Researcher: The target is chloroplast plastocyanin from Tetradesmus obliquus: ANVKLGADSGALVFEPATVTIKAGDSVTWTNNAGFPHNIVFDEDAVPAGVNADALSHDDYLNAPGESYTAKFDTAGEYGYFCEPHQGAGMVGKVIVQ

The starting antibody Fv, numbered sequentially along its heavy (HC) and light (LC) chains, is: VH: QVQLQESGPGLVKPSETLSLTCTVSGFISRGYGYHWVRQAPGKGLEWLGVIYRSGNTFYNTPFTSRLTISVDTSKNQFSLKLSSVTAADTAVYYCARFRYDEPGHWGQGTLVTVSS VL: EIVLTQSPDFQSVTPKEKVTITCRASQSVEDNLHWYQQKPDQSPKLLIKHATELDSGIPSRFSGSGSGTDFTLTINSLEAEDAATYYCQQTYELPATFGQGTKLEIK

Predicted structure:
Amino acid sequence: ANVKLGADSGALVFEPATVTIKAGDSVTWTNNAGFPHNIVFDEDAVPAGVNADALSHDDYLNAPGESYTAKFDTAGEYGYFCEPHQGAGMVGKVIVQ
Amino acid sequence: QVQLQESGPGLVKPSETLSLTCTVSGFISRGYGYHWVRQAPGKGLEWLGVIYRSGNTFYNTPFTSRLTISVDTSKNQFSLKLSSVTAADTAVYYCARFRYDEPGHWGQGTLVTVSS
Amino acid sequence: EIVLTQSPDFQSVTPKEKVTITCRASQSVEDNLHWYQQKPDQSPKLLIKHATELDSGIPSRFSGSGSGTDFTLTINSLEAEDAATYYCQQTYELPATFGQGTKLEIK
Repeated sequence: ANVKLGADSGALVFEPATVTIKAGDSVTWTNNAGFPHNIVFDEDAVPAGVNADALSHDDYLNAPGESYTAKFDTAGEYGYFCEPHQGAGMVGKVIVQ
Repeated sequence: QVQLQESGPGLVKPSETLSLTCTVSGFISRGYGYHWVRQAPGKGLEWLGVIYRSGNTFYNTPFTSRLTISVDTSKNQFSLKLSSVTAADTAVYYCARFRYDEPGHWGQGTLVTVSS
Repeated sequence: EIVLTQSPDFQSVTPKEKVTITCRASQSVEDNLHWYQQKPDQSPKLLIKHATELDSGIPSRFSGSGSGTDFTLTINSLEAEDAATYYCQQTYELPATFGQGTKLEIK
């Protein structure tokens, strides 16, 4: 699955905000607009036993086209956000079936 | 209910470093930003900076050369250091935490006076 | 950096009057504008979040309106305990700046 960091309009969102994948699939986030961005998972918003620190990309993506890819092996819901744009409501979710 | 409590010396000498700690009653969560705000006597609120559990920070422009914010997740604390202080840095200092759907959680504030 | 300009800086008002305080942002903050009340020697208290949403426990005489750049806090029938300084804050981008404040006094 693919997620844009910032919409073409410049809106500070993950696009799409929610993705659904199968266990073992990956999500790729690509820097599009309104950077810098990062992808941070909240340990209270991931399935039990999942290491949110290991899934997160704390370092900023600063250039157009930079990307981060993560694989999701455990079924459940994974909440994440962009630190610099959390105040604008830049939040997302991965649903792993 | 999370509670935030500022602590540190109430008096700091000019040219020295102001150092404060905010203790969070739960734990430092990746889901929130942890902020410092100050208010000089008789003046308005001034946003200083934020730290996240990741260690990432953002400092307000006037403070980028003097301000350091740090986090200690093992102690559930985040801290402020402001170097080279003058009388202009006398203020009540507040810590706060913020998430998009949960704005407005503040500590009680602590007065820091910069005086010889 | 987003500058918030409040108006008026100060207002002396009579109880039961309607009071309007404005906050203008230098660029759009969408609905990411919050209103706080601050009484002497207290930390700021959140009144309105996201421009229009009353925070839990806040009296219904308080309301907020606006989006983008122009925002209004209204106190529909002023009570004596509403004497305070009021601040707007935007959280759309960092630094999460505040307006300069509006002090209300009750006659």

Modeller: All structures and outcomes here are computed predictions, with no binding measurements behind them.

Researcher: What does HC R30V/G31L do in the first round?

Modeller: HC Arg30 forms salt bridges with target Asp53 and Asp58, and the HC Gly31 backbone hydrogen-bonds to target Gln86. The pair is predicted to leave binding about the same. Val30 only grazes the target, while Leu31 keeps the backbone bond and rests against target Asp42, perhaps offsetting the lost salt bridges.

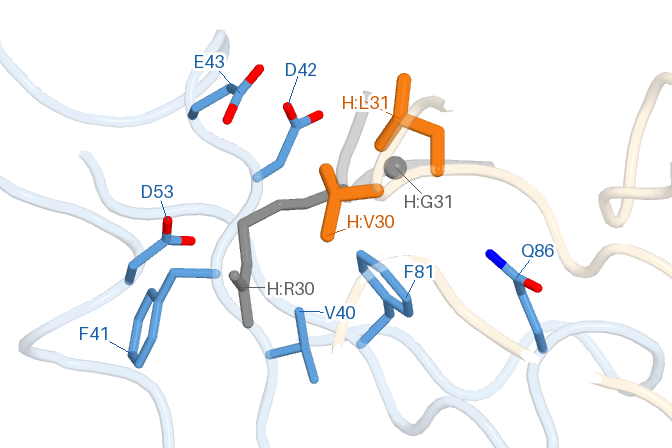
HC R30V/G31L, with old side chains gray, new ones orange and target residues, including Asp42, Asp53 and Gln86, blue. In every panel, a dashed line is a polar contact in that particular model; some don't hold up in repeat predictions, and the text doesn't count them.

Researcher: What about HC F98S with LC T91G/Y92F?

Modeller: HC Phe98 and LC Thr91 brush the target's Gln86 to Ala88 stretch, and LC Tyr92 lies against target Leu12 and Ala88. This variant is a far poorer predicted binder. Ser98 has no lasting contact, and Phe92 gains a backbone bond to Ala88 but leaves Leu12. Shrinking two side chains may undermine the loops, though no substitution is isolated.

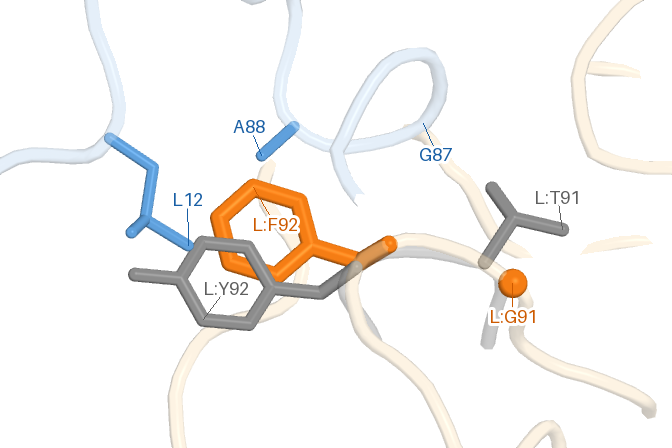
LC T91G/Y92F beside target Leu12, Gly87 and Ala88.

Researcher: And HC F27H/R30H?

Modeller: HC Phe27 skims target Glu43 and Asp44, while HC Arg30 pairs with the target's Asp53 and Asp58. The change is predicted to impair binding. His27 hydrogen-bonds to Glu43 and Asp44, and His30 to Asp53, but the salt bridges disappear. Mostly neutral histidine may suit this acidic patch less well.

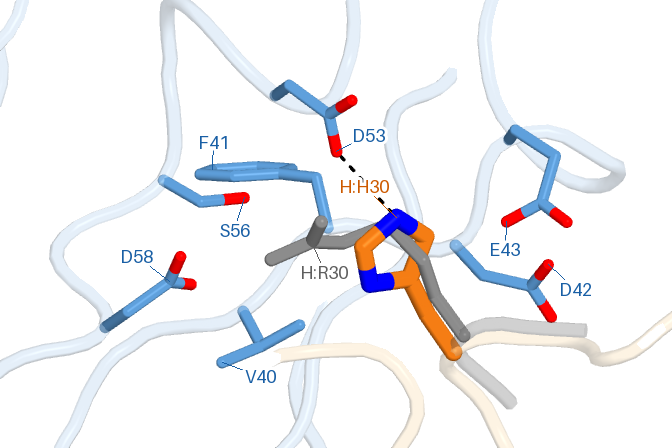
HC R30H with target Glu43, Asp53 and Asp58.

Researcher: How does HC Y100F fare?

Modeller: HC Tyr100 sits against target Ala88 and Gly89. Predicted binding hardly moves. Phenylalanine keeps both contacts and adds target Gln86, so the hydroxyl seems dispensable.

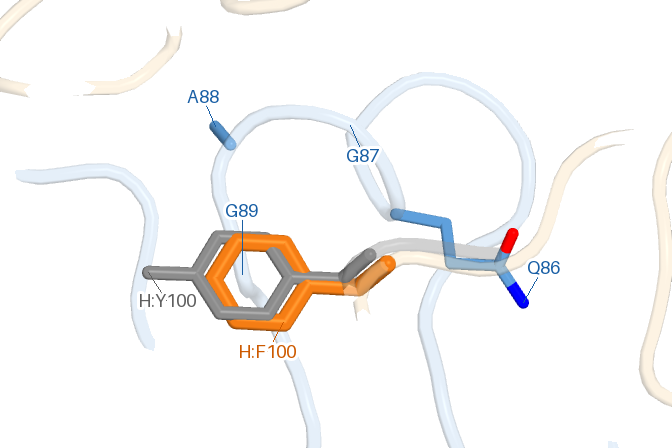
HC Y100F beside target Gln86 to Gly89.

Researcher: What happens with LC T91N?

Modeller: LC Thr91 lightly touches target Gly87 and Ala88. With asparagine, the antibody is predicted to bind more weakly. Asn91 gains a backbone bond to Ala88, while HC Arg30 loses its packing against target Glu43. The contacts offer no clear explanation.

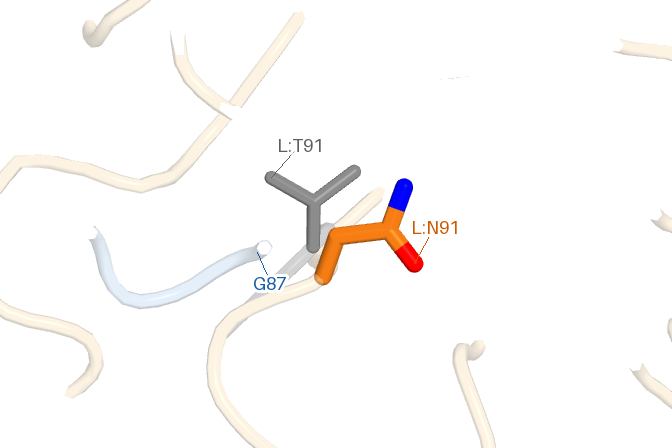
LC T91N near target Gly87.

Researcher: And HC Y52F with LC T91I/Y92N?

Modeller: HC Tyr52 rests on target Glu83 and hydrogen-bonds to its backbone; LC Thr91 and Tyr92 border target Ala88. The combination is an equivalent predicted binder. Phe52 loses the bond but contacts target Glu83 and Gln86, Ile91 meets target Gly87, and Asn92 makes only glancing contacts. Gains and losses may cancel.

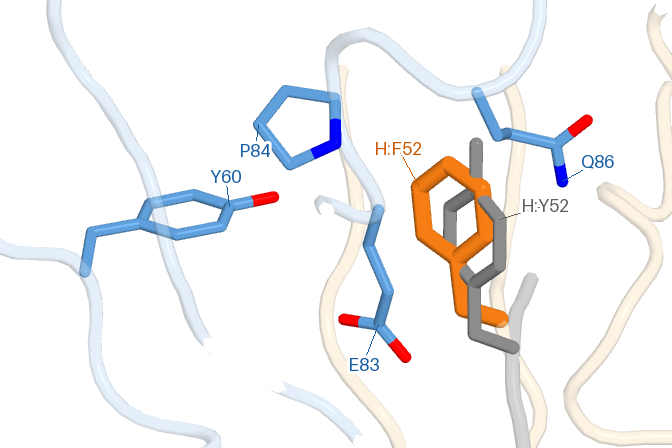
HC Y52F among target Tyr60, Glu83, Pro84 and Gln86.

Researcher: What does HC S54H/N56M change?

Modeller: HC Ser54 and Asn56 both hydrogen-bond to target Glu83, and Asn56 also bonds to the target's Asp58 backbone. Replacing them is predicted to diminish binding sharply. The antibody shifts, with His54 bonding to target Tyr60 and Met56 lying against target Pro84. The small polar pair probably anchors this loop in a way the bulkier pair cannot.

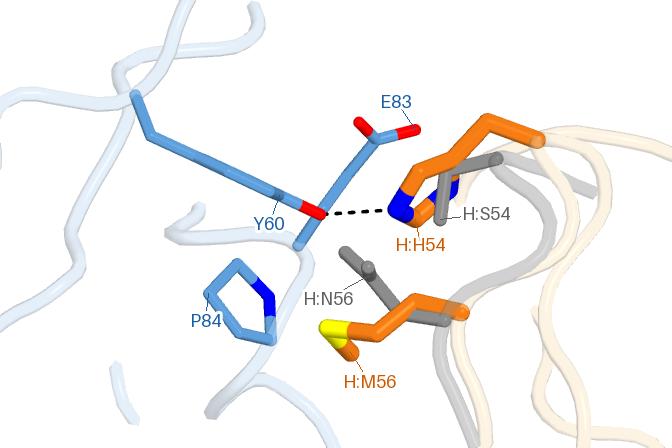
HC S54H/N56M near target Tyr60, Glu83 and Pro84, with the old binder laid onto the new pose.

Researcher: How about HC R53N/F98H?

Modeller: HC Arg53 forms a salt bridge with target Glu43, and HC Phe98 grazes target Gln86 and Gly87. Binding is predicted to stay much the same. Asn53 loses steady contact, while His98 makes a backbone hydrogen bond to Gln86. Either that salt bridge matters little or the new contacts compensate.

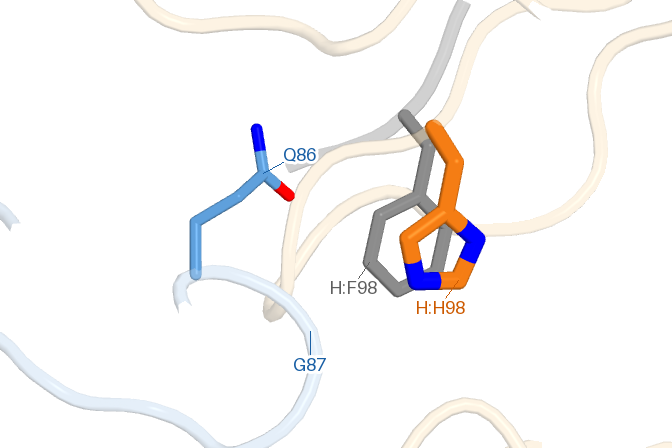
HC F98H beside target Gln86 and Gly87.

Researcher: What about HC Y52F alone?

Modeller: HC Tyr52 contacts target Glu83 and bonds to its backbone. Removing the hydroxyl is predicted to improve binding, making this the best design so far. Phe52 keeps the packing without the bond. Possibly the hydroxyl's bond does not repay the cost of shedding water, but the contacts alone do not explain the gain.

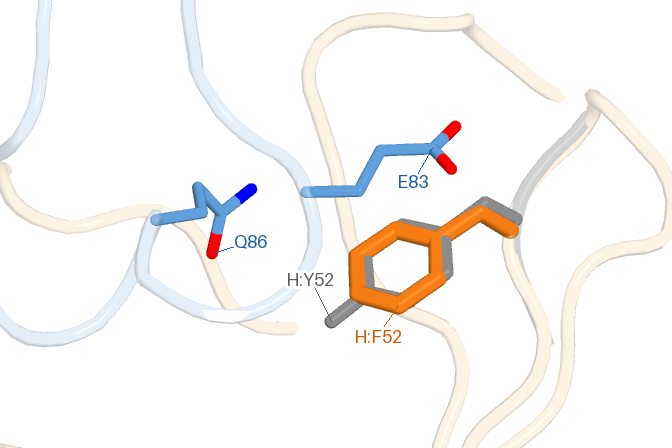
HC Y52F with target Glu83 and Gln86.

Researcher: With HC Phe52 carried forward, what does HC I28L do?

Modeller: HC Ile28 just reaches target Glu43. Predicted binding is essentially unchanged. Leucine has the same faint contact, as might be expected of a conservative swap at the rim.

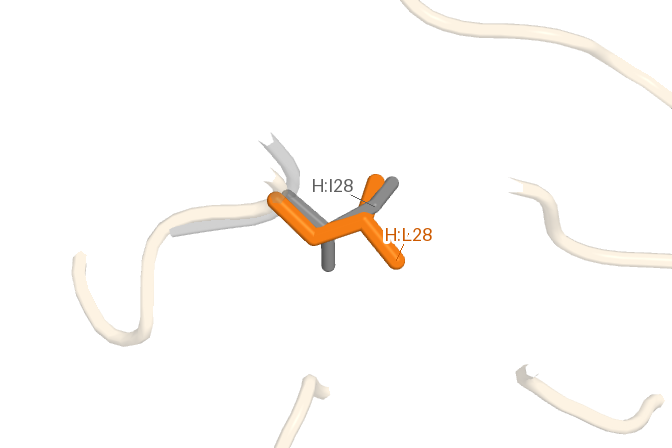
HC I28L, with no target residue close enough to draw.

Researcher: And HC S29Y/R30H?

Modeller: HC Ser29 brushes target Asp42 and Glu43, and HC Arg30 still bridges to target Asp53 and Asp58. This design is predicted to bind far more weakly. Tyr29 meets target Asp44 and His30 hydrogen-bonds to Asp53, but both salt bridges go, as does the bond from HC Gly31 to target Gln86. Uncompensated loss of charge is plausible again, though the bulky tyrosine may contribute.

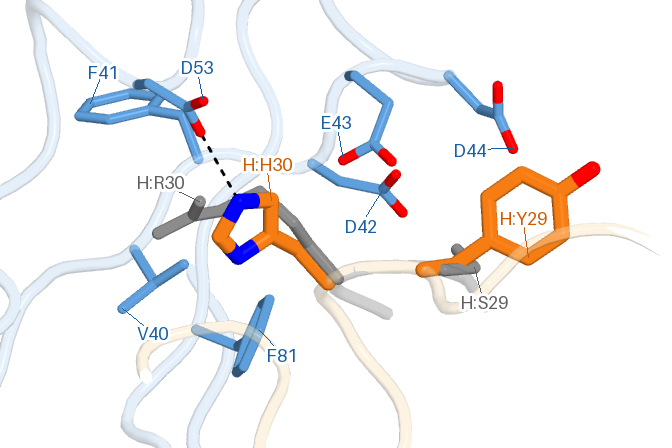
HC S29Y/R30H near target Glu43, Asp44 and Asp53.

Researcher: How does HC Y100F behave alongside HC Phe52?

Modeller: HC Tyr100 still covers target Ala88 and Gly89. The substitution is predicted to have little effect on binding. Phe100 covers the same residues, suggesting that the ring supplies this contact.

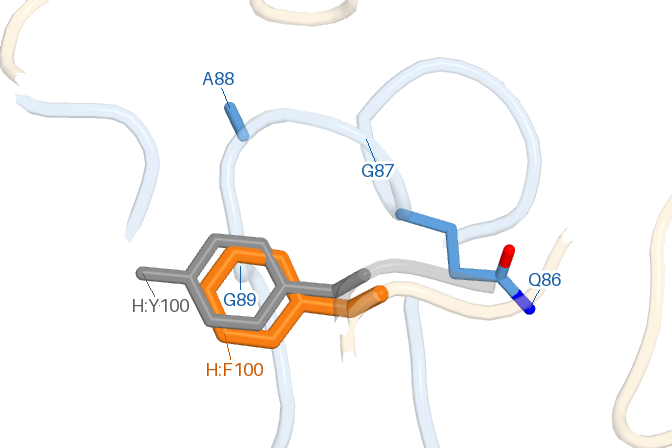
HC Y100F against target Gln86 to Gly89.

Researcher: What about HC Y100P/G104F?

Modeller: HC Tyr100 has those same partners, while HC Gly104 has no stable target contact. The pair is predicted to boost binding and is carried forward. Pro100 rests on target Gln86, and Phe104 stays off the target. Elsewhere, HC Phe98 settles against Gln86 and HC Arg30 gains a backbone bond to target Glu43, so the effect may come through loop shape.

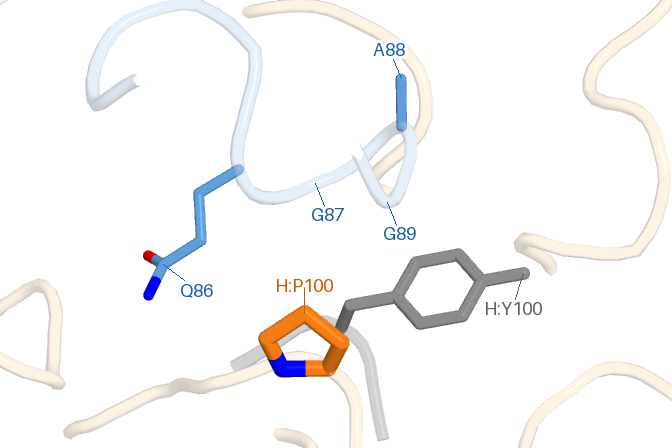
HC Y100P beside target Gln86 to Gly89.

Researcher: What if HC P100F follows?

Modeller: HC Pro100 contacts target Gln86. Phenylalanine gives a comparable predicted binder, despite spreading across target Gln86 to Gly89. Proline thus seems unnecessary, which points to HC Phe104 as the likelier source of the previous gain.

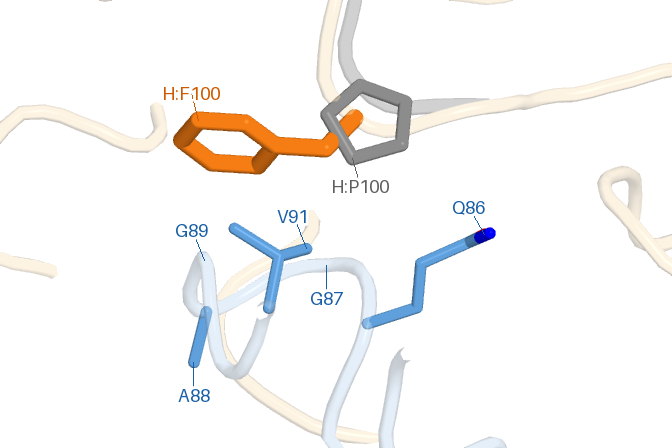
HC P100F with target Gln86 to Gly89 and Val91.

Researcher: And HC F58I/P100F/P103G?

Modeller: HC Phe58 and Pro103 make no steady target contact, and HC Pro100 touches target Gln86. This is a slightly better predicted binder and becomes the best design so far. Ile58 meets target Pro84, Phe100 covers target Gly87 to Gly89, and Gly103 stays out of contact. Since P100F alone is neutral, the small gain may reflect isoleucine's nonpolar contact or glycine's flexibility.

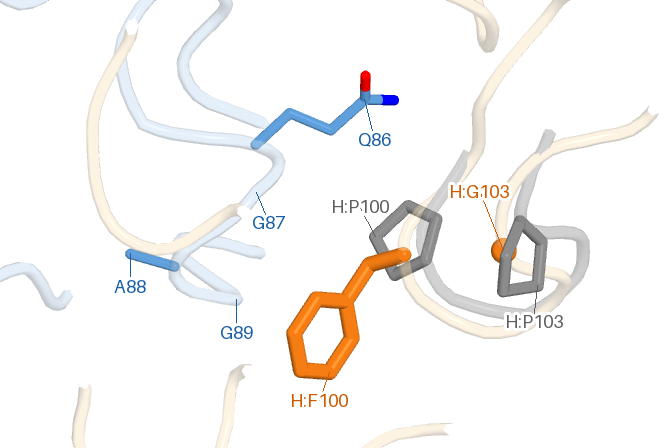
HC P100F/P103G near target Gln86 to Gly89.

Researcher: From there, what does HC G33S/F52Y with LC Y92I do?

Modeller: HC Gly33 skims target Gln86, HC Phe52 lies against target Phe81 and Glu83, and LC Tyr92 against target Leu12 and Ala88. Together the substitutions are predicted to impair binding. Ser33 loses contact, Tyr52 regains its bond to Glu83 but leaves Phe81, and Ile92 leaves Leu12. HC Ser54 also loses its bond to Glu83. Several small losses may add up.

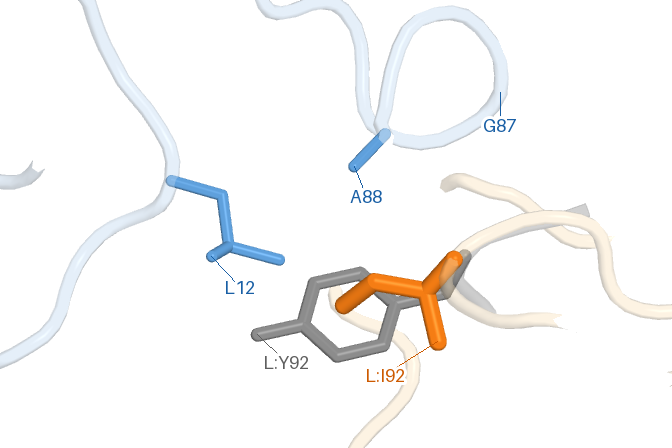
LC Y92I beside target Leu12, Gly87 and Ala88.

Researcher: How about HC F52Y/I58F/F100Y?

Modeller: HC Phe52 touches target Phe81 and Glu83, HC Ile58 target Pro84, and HC Phe100 target Gly87 to Gly89. Restoring these starting residues is predicted to leave binding about level. Phe58 loses Pro84, while Tyr52 bonds to the Glu83 backbone and the Tyr100 backbone to target Gln86. Only HC P103G/G104F separates this variant from the start, suggesting that those two matter considerably. The reversions are not kept.

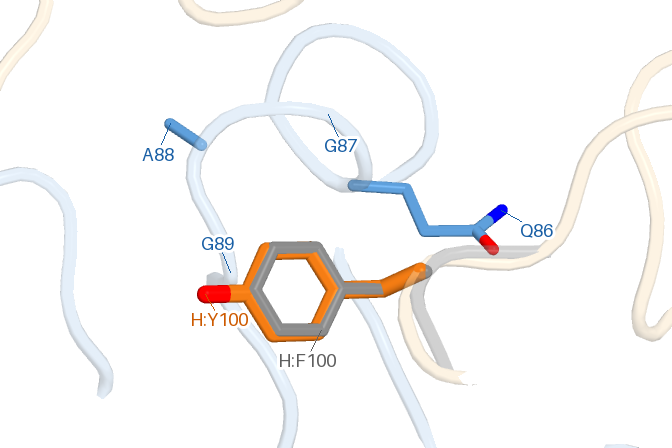
HC F100Y with target Gln86 to Gly89.

Researcher: And HC F52H?

Modeller: HC Phe52 sits against target Phe81 and Glu83. Histidine makes no appreciable difference to predicted binding. It keeps both contacts and hydrogen-bonds to target Gln86, so a polar ring apparently fits too.

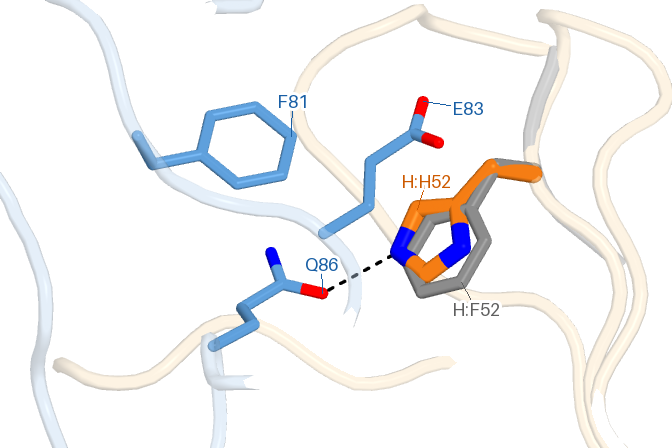
HC F52H among target Phe81, Glu83 and Gln86.

Researcher: Which design is best overall?

Modeller: The one carrying HC Y52F/F58I/Y100F/P103G/G104F, with LC unchanged. It is predicted to bind far more tightly than the start, and its interface is modelled with confidence.

Its sequence is: VH: QVQLQESGPGLVKPSETLSLTCTVSGFISRGYGYHWVRQAPGKGLEWLGVIFRSGNTIYNTPFTSRLTISVDTSKNQFSLKLSSVTAADTAVYYCARFRFDEGFHWGQGTLVTVSS VL: EIVLTQSPDFQSVTPKEKVTITCRASQSVEDNLHWYQQKPDQSPKLLIKHATELDSGIPSRFSGSGSGTDFTLTINSLEAEDAATYYCQQTYELPATFGQGTKLEIK

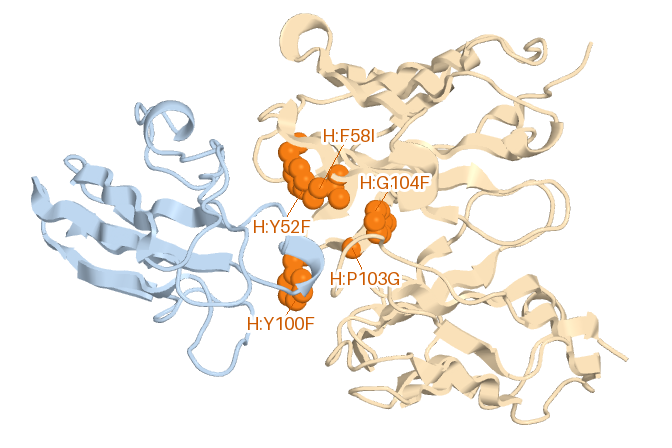
The final complex, with the target pale blue, the binder pale orange and side chains that differ from the start as orange spheres.

Researcher: What does this target want from a binder?

Modeller: The predictions favor positive charge and small hydrogen-bonding groups facing its acidic residues. HC Arg30 pairs with target Asp53 and Asp58, while HC Ser54 and Asn56 hold target Glu83. HC Arg53 and Arg99 add salt bridges to target Glu43 and Asp42, respectively. Not every charge is essential, since HC R30V and R53N are each tolerated alongside another substitution.

Along the target's Phe81 to Gly89 stretch, they favor rings and nonpolar packing: phenylalanine or histidine at HC 52, perhaps isoleucine at HC 58, and LC Tyr92 spanning target Leu12 and Ala88. HC 100 accepts tyrosine, phenylalanine or proline. HC Phe104, possibly with Gly103, appears to help without touching the target.

They disfavor LC Asn91 and, judging only from combined substitutions, histidine at HC 30, bulky residues at HC 54 and 56, and shrinking HC 98 and LC 91 together. An added hydrogen bond is not by itself a sign of tighter predicted binding.